What makes a better nanobody against a bacterial PTS EIIA type-2 domain-containing protein

Target sequence: MKIDEILKKESVIPDLAGKNKPEVIKEMAQCLKKNNIIKNDQALFETLMEREKLGSTGIGENVAIPHGKSDEVTKIITVFARSLNGVDFESLDQKPVHFVCMVIAPAHSTGQHLKVLARISRLFKNQGLREGVLKSENSDAIYSILLEEDSKFI

Starting nanobody, numbered sequentially like the target: QVQLQESGGGLVQAGGSLRLSCAASGQTFSILSMGWFRQAPGKEREFVALIDLIDGSTYYADSVQGRFTISRDNAETTVYLQMNSLKPEDTAVYYCAAANPFYLLEPEQVKYWGQGTQVTVSS

Predicted structure:
Amino acid sequence: MKIDEILKKESVIPDLAGKNKPEVIKEMAQCLKKNNIIKNDQALFETLMEREKLGSTGIGENVAIPHGKSDEVTKIITVFARSLNGVDFESLDQKPVHFVCMVIAPAHSTGQHLKVLARISRLFKNQGLREGVLKSENSDAIYSILLEEDSKFI
Amino acid sequence: QVQLQESGGGLVQAGGSLRLSCAASGQTFSILSMGWFRQAPGKEREFVALIDLIDGSTYYADSVQGRFTISRDNAETTVYLQMNSLKPEDTAVYYCAAANPFYLLEPEQVKYWGQGTQVTVSS
Repeated sequence: MKIDEILKKESVIPDLAGKNKPEVIKEMAQCLKKNNIIKNDQALFETLMEREKLGSTGIGENVAIPHGKSDEVTKIITVFARSLNGVDFESLDQKPVHFVCMVIAPAHSTGQHLKVLARISRLFKNQGLREGVLKSENSDAIYSILLEEDSKFI
Repeated sequence: QVQLQESGGGLVQAGGSLRLSCAASGQTFSILSMGWFRQAPGKEREFVALIDLIDGSTYYADSVQGRFTISRDNAETTVYLQMNSLKPEDTAVYYCAAANPFYLLEPEQVKYWGQGTQVTVSS
């Protein structure tokens, strides 16, 4: 499943205002509401925070991949966000997070989101991608570099 | 600390089935995912299957998709690998794996390994 199938340009946040895990997850859920993808951003926020309590999705190397299920979507969707200053996401390596990719799957999904999580994790192991995203001027530039790098995988 | 104990390996003819089990003990609340890797003679350890212990979602290597099924018991301390339509190329030592991170797609992401159980598929 390619990134352009699950990420819209409008769902790229070029600089997060949030400074910690709850603030960032709320901001990203609100992005989905603002873009008319979901109606109940509070319910989504609560679902995502419940998932985070079981184990941080801050997987290291400045990356977090918060995820959960929602009855409001019929296919997997994502929100990508950059934090120029870094977020305290309680990451496993105890370092700030600069790249947050939120993944929302349909409530009855049986495992397709695990493939998406794996793809995102693989994509952000590339240091050149991480550096390029940080240097991007705006959300359109971020979106373009994500799709370009993703195109190198099957 | 978490300990993983595999069982259920053995010898089976091509086309047959086996069911592997992996019981986790110790501080199991810290594990978010469990899965299986395998290592054939002369090859590197490769991913087979993964289950997310929170919501039960599963993911499979392409080589086993549709033939193998990973599952868990209601207590969530034991996972199973049902292996159907076995082929000689499935011959390997199968290792149970667990991690704090919720992915188990590469050996380097694994925090806890089992001792391994041999599966041999004769032609």

All structures and binding changes here are computational predictions, unconfirmed by measurement.

1. Characterise the binding outcome of L50S with D55N. Prediction: Greatly impaired binding. In the starting design, our first reference, CDR2 residue L50 rests against target L114, and D55 forms a salt bridge with target K69. The replacements remove a hydrophobic side chain and a negative charge, and the candidate finds no reliable binding position. Either loss could be responsible.

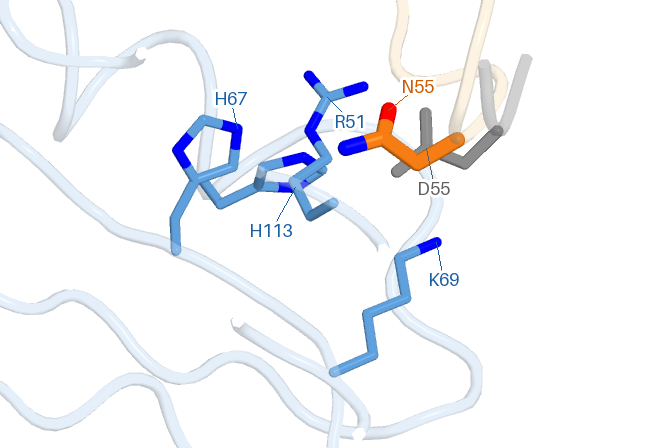
D55N, overlaid on the earlier pose near target R51, H67, K69 and H113, with the old side chain gray, the new one orange and target residues blue. Only one of the repeated predictions is pictured each time, with dashes for its possible hydrogen bonds; the discussion ignores those that don't recur across predictions.

2. Is binding to the target preserved in the Y59L, F102V variant? Prediction: Preserved and improved. Leucine in CDR2 covers target L114 and K115 as tyrosine did. The smaller valine in CDR3 keeps target I59 and L117 but gives up T57 and H67, while binder E106 gains a salt bridge to target K125. Neither replacement can be credited alone, and both enter the reference.

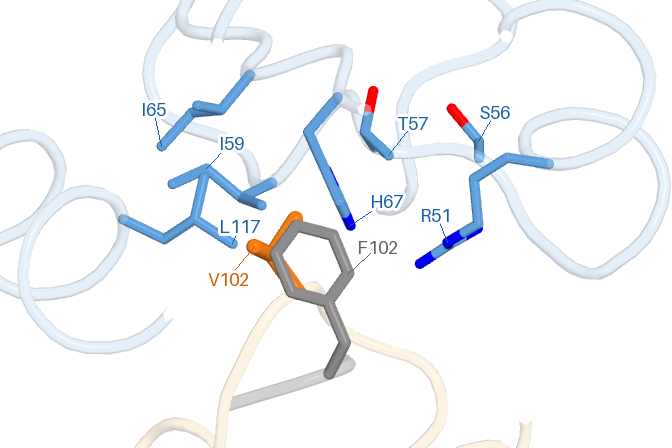
F102V among target R51, T57, I59, I65, H67 and L117.

3. Does the binder become less sticky toward the target with L32K, L50I and V102F? Prediction: No, it becomes stickier. The restored phenylalanine adds target I65 to I59 and L117, plausibly filling this hydrophobic patch better. CDR1 residue 32 loses its packing on target L54, and I50 only grazes target L114, like the leucine before it. The binder shifts, losing its salt bridges to target K69 and K125 and a hydrogen bond from its S57 to the target T110 backbone. The gain belongs to the combination, which becomes the reference.

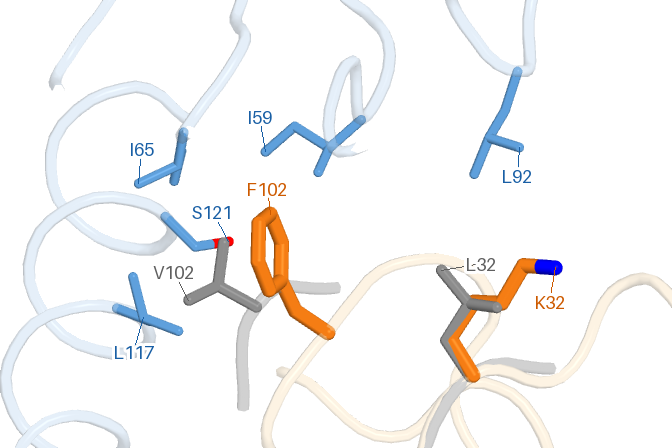
V102F and L32K, with the old binder overlaid on the new pose, near target I59, I65, L92, L117 and S121.

4. What is the expected binding outcome of K32V with S57H? Prediction: Probably diminished binding. Valine brushes target L92, where lysine had no stable partner. In CDR2, histidine lies against target H113 rather than L114, which serine contacted. Leaving L114 may be costly, though the replacements are not separated. The reference stays.

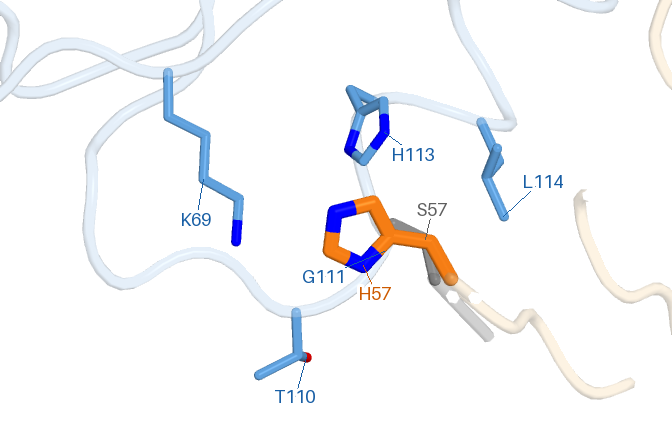
S57H beside target K69, T110, H113 and L114.

5. Characterise the binding outcome of S57L with F102M. Prediction: Greatly impaired binding. L57 only skims target K69, H113 and L114. Flexible methionine merely brushes target I65, whereas the phenylalanine ring lay against I59, I65 and L117. Binder I54 also loses target R51. Packing appears to loosen in both loops, and neither replacement is kept.

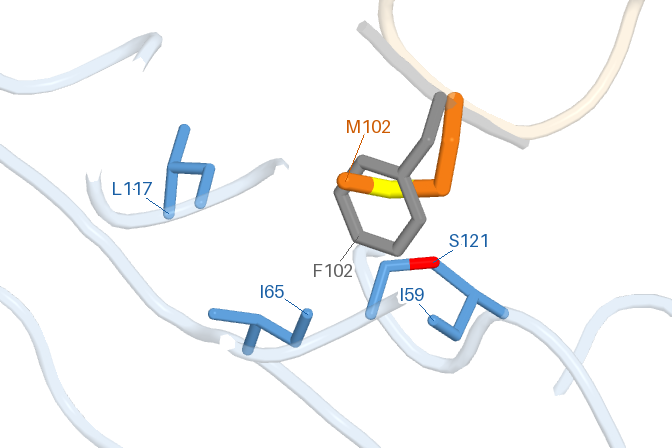
F102M near target I59, I65, L117 and S121.

6. Is binding to the target preserved in the I54W variant? Prediction: No, it is reduced. Tryptophan at this CDR2 position meets the same target residues as isoleucine, R51 and L54, so the contacts alone do not explain the drop. The large, rigid ring may fit this helix surface less well. The reference keeps I54.

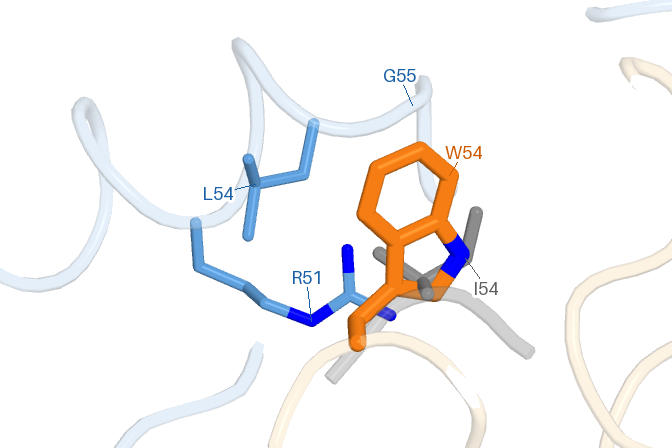
I54W beside target R51, L54 and G55.

7. Does the binder become less sticky with S33A, T58H and Y103W? Prediction: No, it becomes stickier. In CDR3, tyrosine lay against target L117 and A118, while tryptophan reaches I59 and L117, a hydrophobic surface that should suit its broad ring. CDR2 residue 58 keeps its backbone-to-backbone hydrogen bond with target T110, and CDR1 residue 33 has no lasting contact either way. Binder S57 gains a hydrogen bond to target H113. All three replacements join the reference, their individual contributions unresolved.

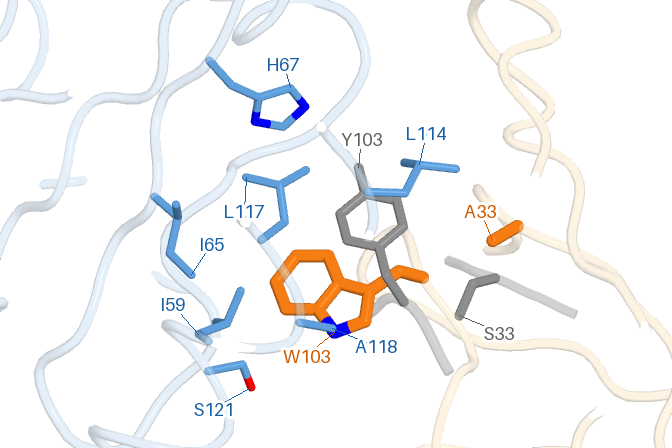
Y103W and S33A, with target I59, I65, H67, L114, L117, A118 and S121.

8. What is the expected binding outcome of I54W in this updated reference? Prediction: Probably diminished binding. Here tryptophan holds on to target L54 but loses R51, which isoleucine also covered. The same result in two backgrounds suggests that the site prefers the compact branched side chain, which stays.

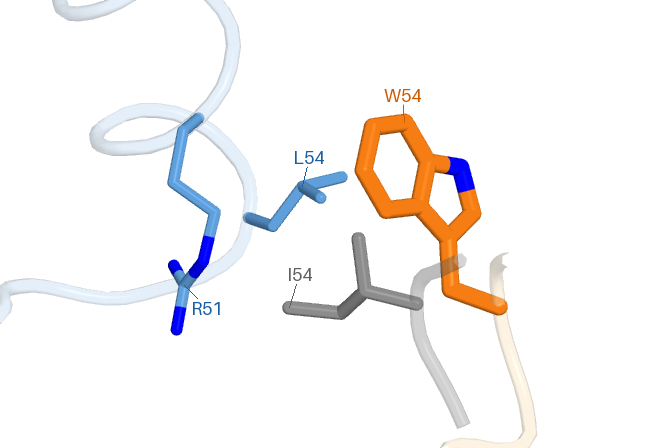
I54W next to target R51 and L54.

9. Characterise the binding outcome of L59F. Prediction: Impaired binding. Leucine spans target L114 and K115, whereas phenylalanine touches only K115. A new salt bridge between binder E106 and target R122 apparently fails to compensate. This single replacement points to the value of covering L114, and the reference keeps leucine.

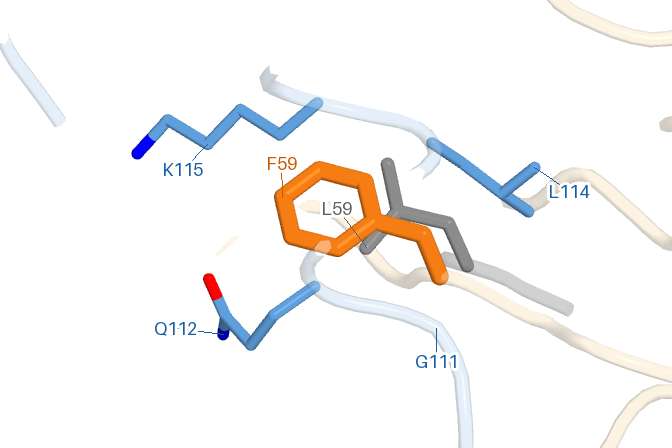
L59F near target G111, Q112, L114 and K115.

10. Is binding to the target preserved in the H58T, P101F variant? Prediction: No, it is sharply reduced. Residue 58 retains its main-chain bond to target T110, and binder L59 picks up target Q112. In CDR3, proline nestled against target I59 and L92, but phenylalanine keeps only I59. Removing proline may also relax a useful loop shape, although this pair cannot establish that. The reference stands.

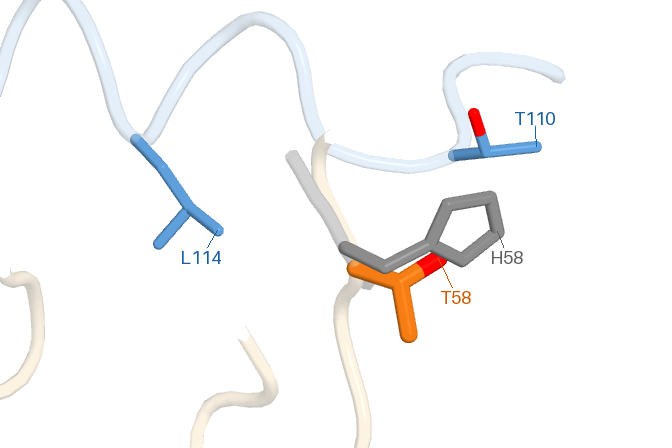
H58T beside target T110 and L114.

11. Does the binder become less sticky with I54R, S57L and L105P? Prediction: Yes, much less sticky. No dependable bound arrangement emerges. Arginine brings positive charge to where isoleucine met target R51 and L54. Leucine cannot reproduce the serine hydroxyl's bonding to target K69 and H113. Proline constrains CDR3 where leucine rested on target A118. Any of these could contribute, and none is adopted.

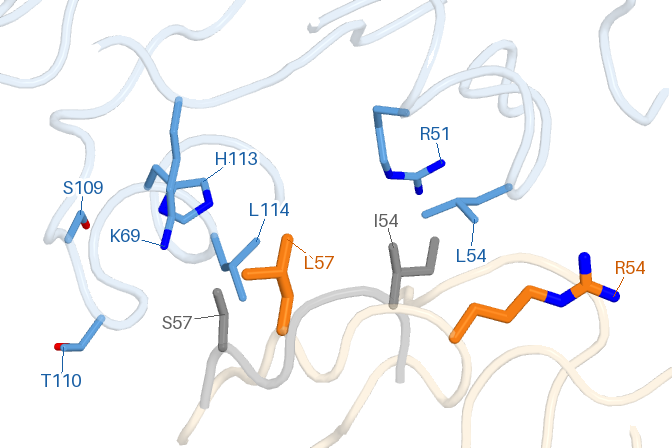
S57L and I54R, with target R51, L54, K69, T110, H113 and L114.

12. What is the expected binding outcome of W103Q? Prediction: Probably unchanged binding. Glutamine gives up tryptophan's packing on target I59 and L117 and only lightly meets S121 and K125. Binder E106 gains a salt bridge to target R122, which may offset the loss. A large aromatic thus seems dispensable here, but without a gain the reference retains W103.

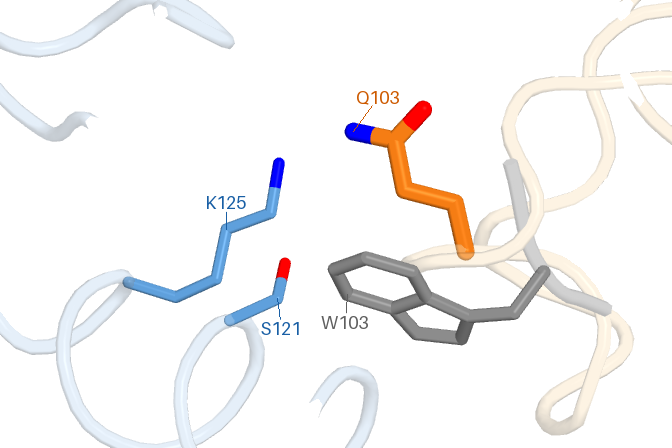
W103Q, with the old binder overlaid on the new pose, near target S121 and K125.

13. Characterise the binding outcome of H58L with L59A. Prediction: Impaired binding. The backbone bond from residue 58 to target T110 persists. Alanine still touches target L114 but no longer reaches K115, which instead forms a hydrogen bond to the binder's Y60 backbone and a salt bridge with its D62. These polar links may be a poor substitute for leucine's packing, though H58L could also matter. The reference is unchanged.

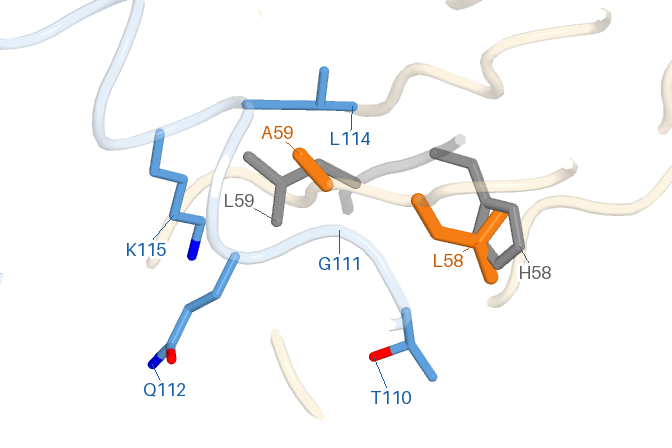
L59A and H58L near target T110, G111, Q112, L114 and K115.

14. Is binding to the target preserved in the H58T, E106D variant? Prediction: Preserved and improved. Threonine maintains the backbone bond to target T110, and CDR3 residue 106 has no persistent partner before or after, so the contacts leave the gain unexplained. Both replacements enter the reference. Since H58T is tolerated here, P101F is the likelier cause of the loss in candidate 10.

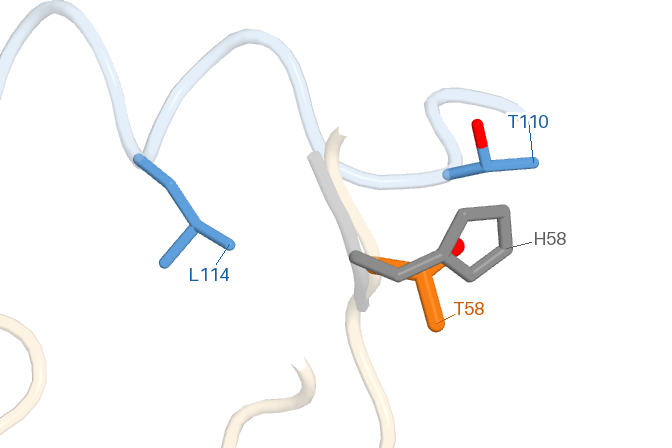
H58T next to target T110 and L114.

15. Does the binder become less sticky with A99G? Prediction: No, it becomes stickier. Neither residue at this CDR3 position makes lasting contact with the target. Elsewhere, binder K32 gains a hydrogen bond to the target L54 backbone and binder S57 gains one to target K69, while binder W103 loses its bond to target S121. Glycine may give the loops room to settle differently. The replacement is kept.

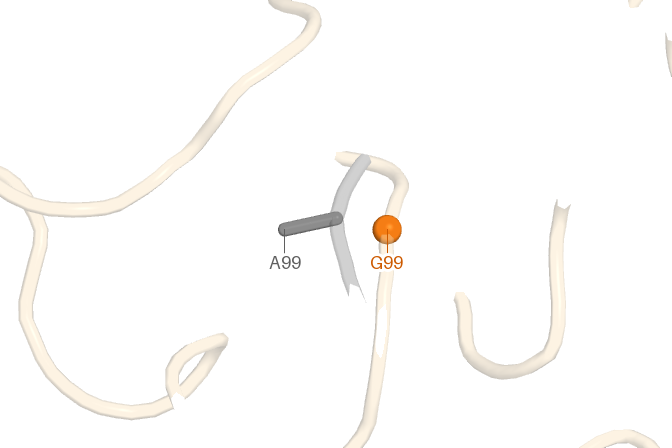
A99G, with no target residue close enough to be drawn.

Candidate 15 is the best design overall, predicted to bind far better than the start through a confidently modelled interface. It carries L32K, S33A, L50I, Y59L, A99G, Y103W and E106D.

Final sequence: QVQLQESGGGLVQAGGSLRLSCAASGQTFSIKAMGWFRQAPGKEREFVAIIDLIDGSTLYADSVQGRFTISRDNAETTVYLQMNSLKPEDTAVYYCAAGNPFWLLDPEQVKYWGQGTQVTVSS

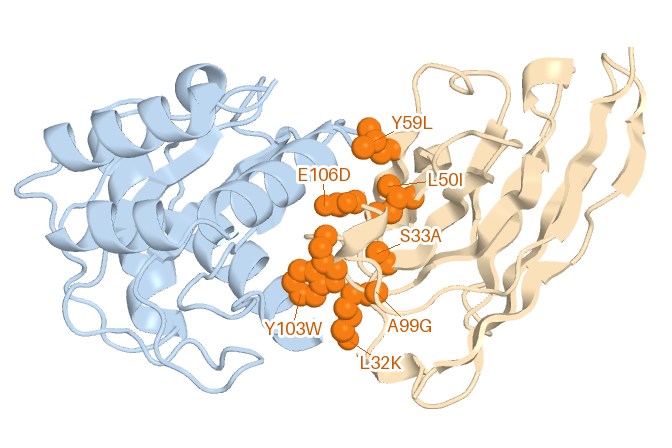
The whole final complex, with the target pale blue, the binder pale orange and side chains that differ from the start as orange spheres.

For this target, the predictions favor well-fitted hydrophobic packing supported by hydrogen bonds. In CDR3, binder F102 spreads its ring over target T57, I59, I65, H67 and L117, and its backbone bonds to S121. Valine there was compatible with improvement, while methionine accompanied a large loss. Binder L105 covers target A118, and W103 meets target I59, although glutamine serves about as well. Glycine is favored at binder position 99, and probably proline at 101.

In CDR2, the predictions favor medium-sized aliphatic side chains: binder I54 against target R51 and L54, and binder L59 across target L114 and K115. Small, polar S57 bonds to target K69 while touching L114. Position 58 pairs with target T110 through its backbone, a bond that survives different side chains. From CDR1, K32 bonds to the target L54 backbone.

The clearest replacements to avoid are tryptophan at binder position 54 and phenylalanine at 59. Larger residues at 57, alanine at 59, phenylalanine at 101 and the L50S, D55N pair also look unfavorable, though none of these replacements was tested alone, and a new salt bridge does not guarantee better predicted binding.